# Mutating a helical minibinder against ribosomal RNA large subunit methyltransferase H

A methionine, set in a helix among other nonpolar side chains, marked the centre of the binding site on bacterial ribosomal RNA large subunit methyltransferase H. The binder was a 73-residue miniprotein with three helices. All structures and binding effects described here, however believable, were computed rather than measured.

Target sequence: MLKITILAVGKLKKEYYKKAFDEYLKMIAPYASVKIEELAPEPFYDNSDKEKIKEKESLKIIKYLDKFPQTKVIVLDEGGKEFQSKMFSQFLFKNETEHIIFVIGGTLGFGREIFNYKNAIRISLSQMTFPHEMVRVILVEQIYRTIAINKNKSYHY

Starting binder sequence: DDDDDEETRRFIRRLRRYANDLEASADASGRGSSPEARVAMARLARFLEMEMSDGNDEETARALMEFLRGYFS

Folding the sequences together gives this model.
Amino acid sequence: MLKITILAVGKLKKEYYKKAFDEYLKMIAPYASVKIEELAPEPFYDNSDKEKIKEKESLKIIKYLDKFPQTKVIVLDEGGKEFQSKMFSQFLFKNETEHIIFVIGGTLGFGREIFNYKNAIRISLSQMTFPHEMVRVILVEQIYRTIAINKNKSYHY
Amino acid sequence: DDDDDEETRRFIRRLRRYANDLEASADASGRGSSPEARVAMARLARFLEMEMSDGNDEETARALMEFLRGYFS
């Protein structure tokens, strides 16, 4: 069974994002094992050094990723390669026993350390700018959509 | 909290602009977005506005899921 880890900085705060996220997880559950790992964000204020905060958050992410050196890592980043359905399908279905880690940064984004991480793939989910918490919901919708296409299930209009 | 609300308000404005641009494009070219995407977008914008007041989280979650289903089709 495919194993997916969603590694994210921070929590979903708005109840409607939590509800949608959980519904997609239910839809994914027959096809993949999904684990959610939430890292505490670094606190910051108007006078904070934002680059240092991004660095600290990215180092927390790397510390987690280092536990799984053979795992495919996909970083969700607006500057990443534009997402296409065929690409996503290949990531999920090339090896059904493979463990994939999707990484979602904090509200400030990533420090440069994450972009230098060995063999991490950077992707962008859309050209539209979405609210930060919504990115996590979009990810699970796209995972399910890719599963539905691969299994020839009816899902979209 | 205030930053999250402002982020949501900016998103609602983008949704409305996108919907308006798609209607203008459809009129000019005869090609438009999916009808399902336009309906889902309008529903999401409405429920997000209501949520900022005293909305229903369940209805908003359903509208969000319908939006995403259509937007990425």
């Amino acid at each position: 069974m495919l194993k997916i880890t969603i590694l994210a900085v921070g929590k979903l705060k708005k109840e409607y994002y939590k509800k949608a996220f959980d519904e997609y997880l239910k839809m994914i559950a027959p096809y993949a094992s999904v684990k959610i790992e939430e890292l505490a964000p670094e606190p910051f204020y108007d006078n904070s050094d934002k680059e240092k905060i991004k660095e600290k958050e990215s180092l927390k992410i790397i510390k987690y990723l280092d536990k799984f050196p053979q795992t495919k890592v996909i970083v969700l980043d607006e500057g990443g390669k534009e997402f296409q359905s065929k690409m996503f399908s290949q990531f999920l279905f090339k090896n059904e026993t493979e463990h994939i880690i999707f990484v979602i940064g904090g509200t400030l984004g990533f420090g440069r350390e994450i972009f230098n991480y060995k063999n991490a793939i950077r992707i962008s989910l859309s050209q539209m700018t979405f609210p930060h918490e919504m990115v996590r919901v979009i990810l699970v919708e796209q995972i399910y959509r890719t599963i539905a296409i691969n299994k020839n299930k009816s899902y979209h209009y | 909290d205030d930053d999250d609300d402002e982020e949501t308000r900016r998103f609602i404005r983008r949704l409305r602009r996108y919907a308006n641009d798609l209607e203008a494009s459809a009129d000019a070219s005869g090609r438009g977005s999916s009808p399902e995407a336009r309906v889902a977008m309008a529903r999401l914008a409405r429920f997000l506005e209501m949520e900022m007041s005293d909305g229903n989280d369940e209805e908003t979650a359903r509208a969000l899921m319908e939006f995403l289903r259509g937007y990425f089709s």

The binder's third helix ran from target Tyr16 and Lys19, past the central Met134, to Arg145. Its first helix lay along the target stretch from Met128 to His132. Each design carried one or two binder mutations and was compared with the baseline, the best design up to that point.

## Design 1: p.Glu7Asp and p.Phe67Lys

This pair was strongly disfavored by the calculation. Binder Glu7 had rested against target Pro131 and hydrogen-bonded to the His132 backbone, while binder Phe67 had touched target Met134. The mutant had no reliable pose. A shorter acid might have fallen short of its partner, and lysine brought charge to a nonpolar surface, but the two effects could not be separated.

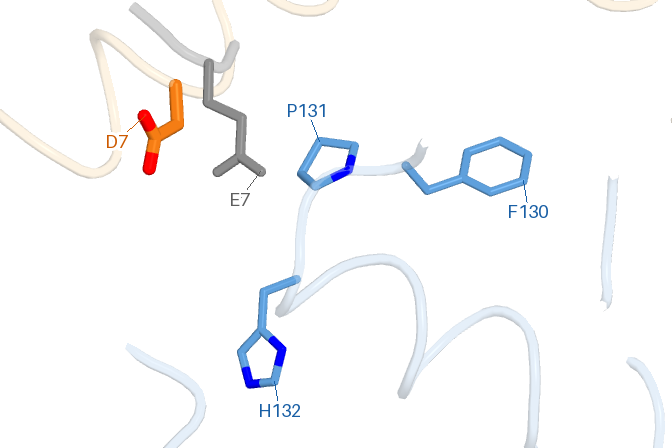
The p.Glu7Asp site near target Phe130, Pro131 and His132, with the old side chain gray, the new one orange and target residues blue. Only one of the repeated predictions is pictured each time, with dashes for its possible hydrogen bonds; the text counts only contacts that most of the models share.

## Design 2: p.Ser73Ala

With p.Ser73Ala, predicted affinity increased. The binder's terminal serine had grazed target Arg145, His156 and Tyr157, whereas alanine brushed only Arg145. Elsewhere, binder Arg14 gained contact with target Met128, and binder Leu68 with target Met134. Losing the hydroxyl may have let the binder settle more closely. This design became the baseline.

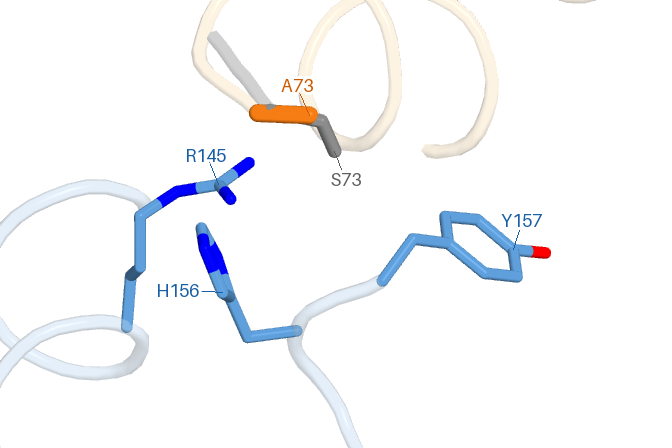
The p.Ser73Ala mutation beside target Arg145, His156 and Tyr157.

## Design 3: p.Tyr71Glu and p.Phe72Leu

The double mutant was predicted to bind far more weakly. Binder Tyr71 had hydrogen-bonded to target Ser126 and covered Met128 and Phe130; glutamate made no lasting contact. Binder Phe72 had spanned target Ser126, Phe130, Ile138 and Gln142, but leucine retained only packing against Ile138 and made a backbone hydrogen bond to Gln142. Together, the rings probably buried surface that their replacements could not.

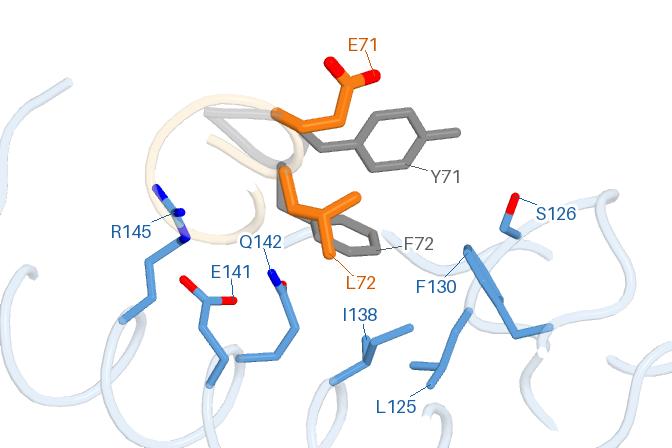
The p.Tyr71Glu and p.Phe72Leu mutations, with target residues including Ser126, Phe130, Ile138 and Gln142.

## Design 4: p.Thr60Val

The predicted effect of p.Thr60Val was negative. Both side chains, in the third helix, touched target Tyr16, although binder Phe72 lost its contact with target Phe130. Valine resembles threonine with a methyl in place of the hydroxyl, so polarity may have been useful here. The local contacts did not explain the loss.

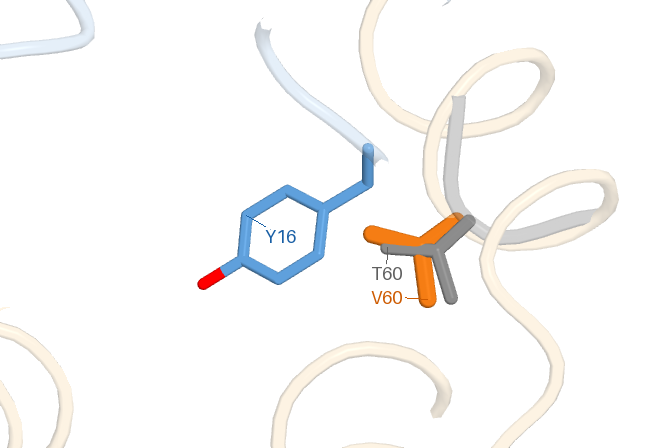
The p.Thr60Val mutation next to target Tyr16.

## Design 5: p.Ala73Leu

Predicted affinity fell sharply with p.Ala73Leu. Leucine reached target Tyr157 in place of alanine's light touch on Arg145, and binder Arg69 gained a hydrogen bond to the target Tyr155 backbone. More contact was therefore no guarantee of improvement. The order of preference, alanine over serine over leucine, suggested that the terminus suited a very small side chain.

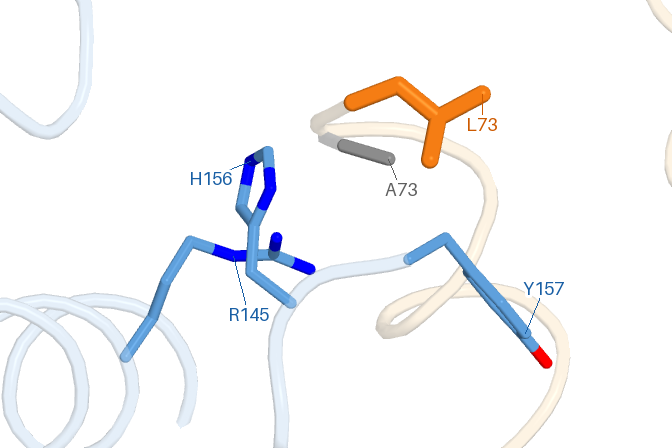
The p.Ala73Leu mutation near target Arg145, His156 and Tyr157.

## Design 6: p.Leu48Thr

The calculation heavily disfavored p.Leu48Thr. From the second helix, leucine had leaned against target Tyr16, a contact that the shorter, more polar threonine could not maintain. Binder Phe67 and Tyr71 also lost target Phe130 and Met128, respectively. A new hydrogen bond from binder Glu51 to target Tyr16 apparently did not compensate.

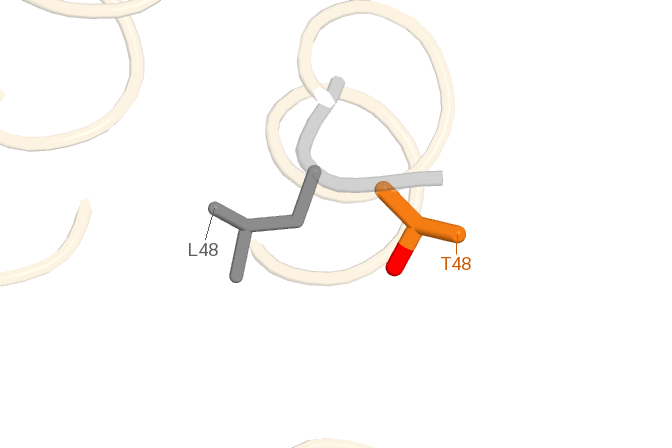
The p.Leu48Thr mutation, with the old binder superimposed on the new pose and no target residue near enough to draw.

## Design 7: p.Leu68Val

The p.Leu68Val mutation had a large negative predicted effect. Leucine, in the third helix, had contacted target Met134, Val137, Ile138 and Glu141, while its backbone hydrogen-bonded to Arg145. Valine kept only Ile138 and Glu141. Being shorter and branched closer to the backbone, it probably left this largely nonpolar hollow underfilled.

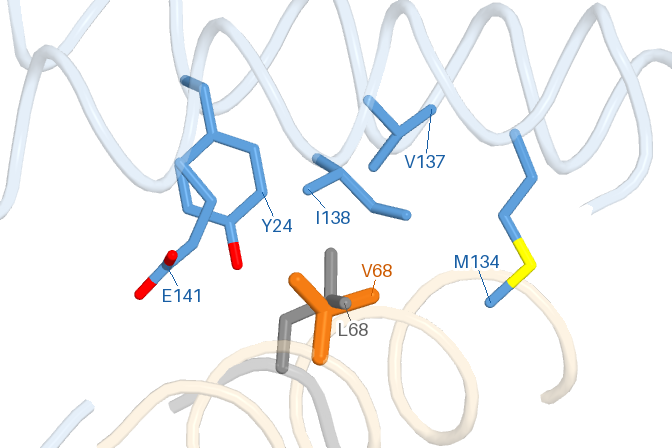
The p.Leu68Val mutation among target Tyr24, Met134, Val137, Ile138 and Glu141.

## Design 8: p.Leu48Trp and p.Glu51Ala

These mutations yielded a design predicted to bind more weakly. Tryptophan touched target Pro131 instead of Tyr16, while alanine preserved glutamate's contact with Tyr16. Binder Leu68 lost target Met134, and binder Arg14 and Tyr71 lost target Met128. Both replacements of Leu48 had now abandoned Tyr16, suggesting that leucine fitted it best, although the alanine could have contributed here.

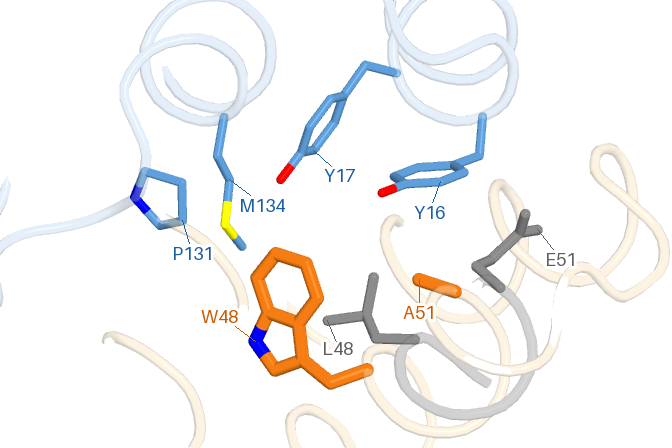
The p.Leu48Trp and p.Glu51Ala mutations near target Tyr16, Tyr17, Pro131 and Met134.

## Design 9: p.Ala26Pro and p.Gly70Tyr

The pair was favored by the calculation. Neither position contacted the target consistently, before or after. Binder Leu15 gained target Met128, and binder Arg69 hydrogen-bonded to the target Tyr155 backbone, but binder Phe67 and Leu68 lost target Met134, and binder Arg14 lost Met128. These exchanges offered no clear explanation. Proline may have stiffened its loop, or replacing glycine may have steadied the third helix. Both mutations joined Ala73 in the new baseline.

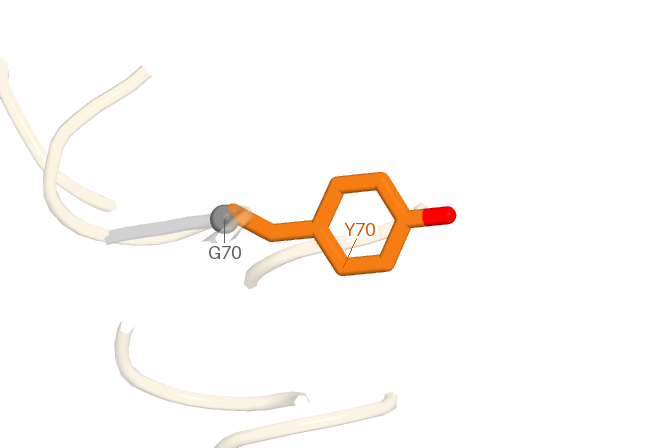
The p.Gly70Tyr mutation, with no target residue close enough to be shown.

## Design 10: p.Val39Ala and p.Thr60Val

Predicted affinity decreased with this combination. Position 39, in the second helix, had no persistent target contact as either residue, and Val60 touched target Tyr16 just as threonine had. The result agreed with design 4, though shrinking Val39 might also have loosened the binder's own fold.

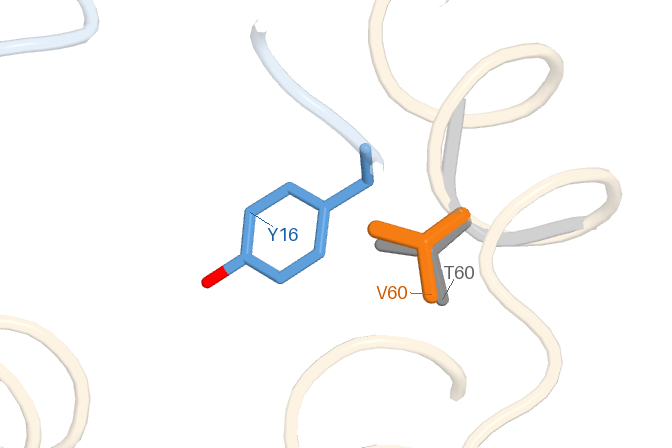
The p.Thr60Val mutation alongside target Tyr16.

## Design 11: p.Arg14Ala

The predicted effect of p.Arg14Ala was essentially neutral. Arginine had lain against target Thr129 and hydrogen-bonded to its backbone; alanine did neither. Binder Leu15 lost target Met128, while binder Phe67 regained target Met134. A surface hydrogen bond competes with water, which may explain why this one seemed dispensable. The baseline kept arginine.

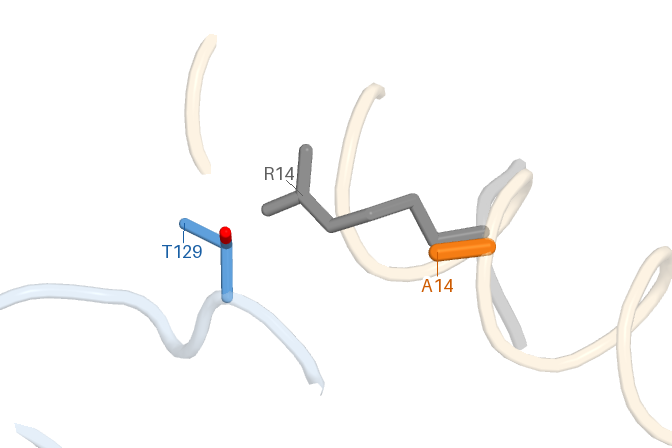
The p.Arg14Ala mutation beside target Thr129.

## Design 12: p.Leu64Trp and p.Leu68Ile

This combination was predicted to bind much more weakly. Tryptophan kept leucine's contacts with target Tyr17 and Met134 and added Tyr16. Isoleucine exchanged target Val137 for Met134, retaining Ile138, Glu141 and the backbone bond to Arg145. With so little lost, the contacts alone did not explain the outcome. The bulky indole may have crowded the interface, or isoleucine, branched like valine, may have fitted poorly.

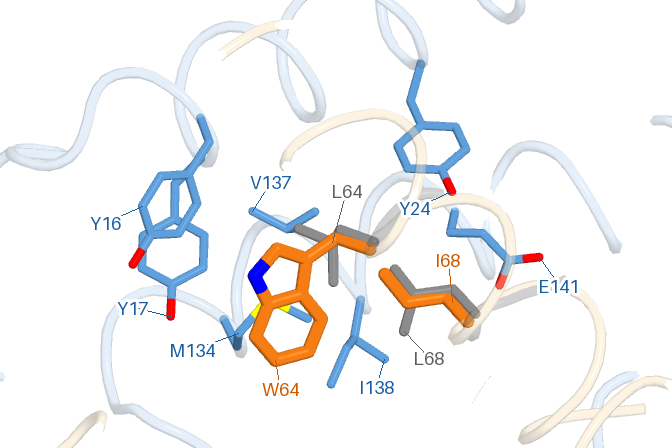
The p.Leu64Trp and p.Leu68Ile mutations, with target residues including Tyr16, Tyr17, Met134 and Ile138.

## Design 13: p.Leu15Asn

Introducing p.Leu15Asn lowered predicted affinity. Leucine, in the first helix, had nestled against target Met128, which asparagine only skimmed. Neighbouring binder Arg14 also stopped packing against target Thr129. A polar amide was probably a poor partner for methionine, and it may have weakened the helix too.

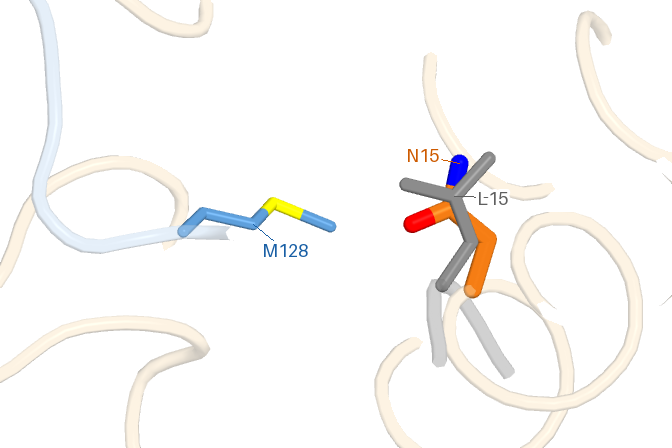
The p.Leu15Asn mutation next to target Met128.

## Design 14: p.Glu58Asp

With p.Glu58Asp, predicted affinity was about the same. Aspartate, early in the third helix, preserved glutamate's salt bridge to target Lys19 and also packed against it. Binder Tyr70 gained a hydrogen bond to target Tyr157. The flexible lysine could presumably reach either acid. The mutation was not retained.

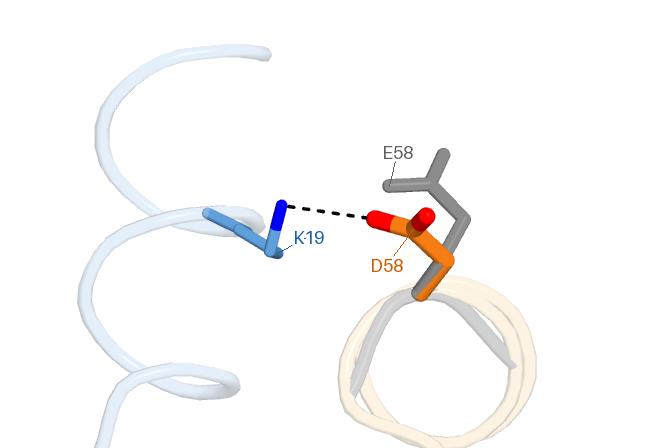
The p.Glu58Asp mutation near target Lys19.

## Design 15: p.Tyr18Leu and p.Glu58Asp

The calculation neither favored nor disfavored this pair. Leucine took over tyrosine's contact with target Met128, and Asp58 again paired with target Lys19. Binder Arg31 gained a hydrogen bond to the target Leu125 backbone. Because the aspartate alone had been neutral, position 18 seemed able to do without an aromatic ring. The baseline stood.

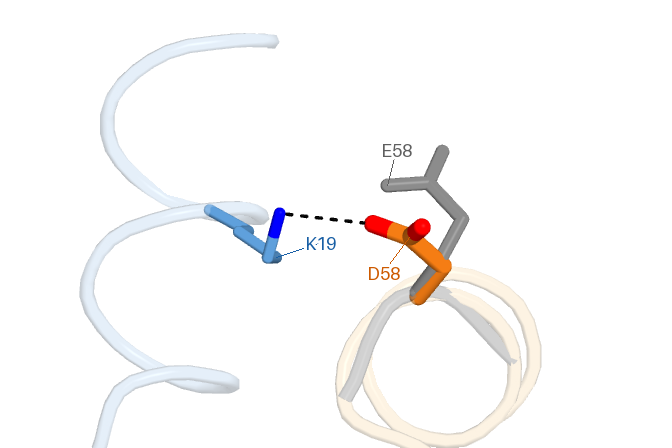
The p.Glu58Asp mutation with target Lys19.

## Design 16: p.Arg46Asp and p.Glu58Asp

These mutations left predicted binding essentially unchanged. Position 46, in the second helix, made no stable target contact with either charge, which probably explained why the reversal was tolerated. Asp58 maintained the salt bridge to target Lys19. Neither mutation was kept.

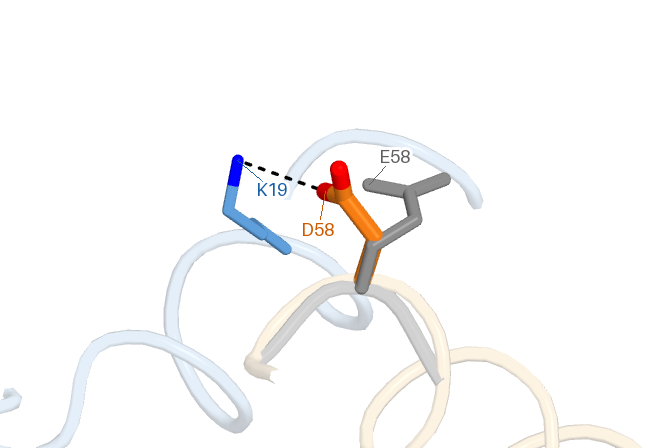
The p.Glu58Asp mutation beside target Lys19.

## What the predictions favored

Design 9 was the best overall. It carried p.Ala26Pro, p.Gly70Tyr and p.Ser73Ala, had a confidently modelled interface, and was predicted to bind more tightly than the starting binder.

Final binder sequence: DDDDDEETRRFIRRLRRYANDLEASPDASGRGSSPEARVAMARLARFLEMEMSDGNDEETARALMEFLRYYFA

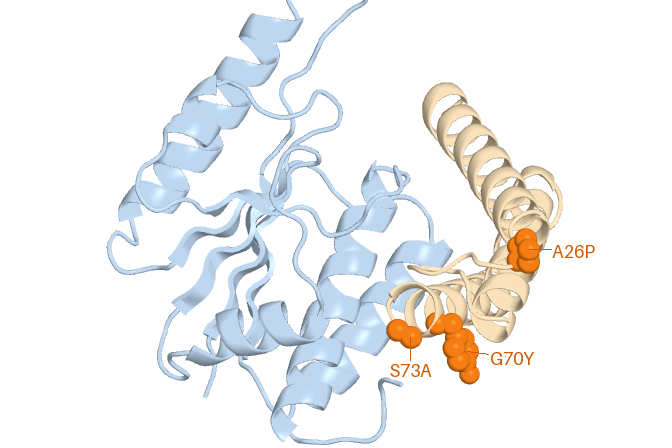
The final complex, with the target pale blue, the binder pale orange and side chains that differ from the start shown as orange spheres.

The predictions favored well-fitted nonpolar side chains at the centre of the site. Binder Leu68 suited the surface around target Val137 and Ile138, Leu48 suited Tyr16, and Leu15 suited Met128. Binder Leu64, Phe67, Tyr71 and Phe72 covered target Tyr17, Met128, Phe130 and Met134 between them, and were best preserved, although each was changed only in a pair. Binder Phe11 also lay against this patch but was never tested.

At the margins, the calculation preferred threonine to valine at binder position 60 and alanine at 73. It accepted either acid at 58, opposite target Lys19, tyrosine or leucine at 18, and the loss of Arg14. Pro26 and Tyr70 were favored together, perhaps by supporting the fold. The changes to avoid, according to the predictions, were shortening the interface leucines, placing polar or charged groups against the nonpolar patch, and adding bulk at the terminus or, less certainly, at positions 48 and 64.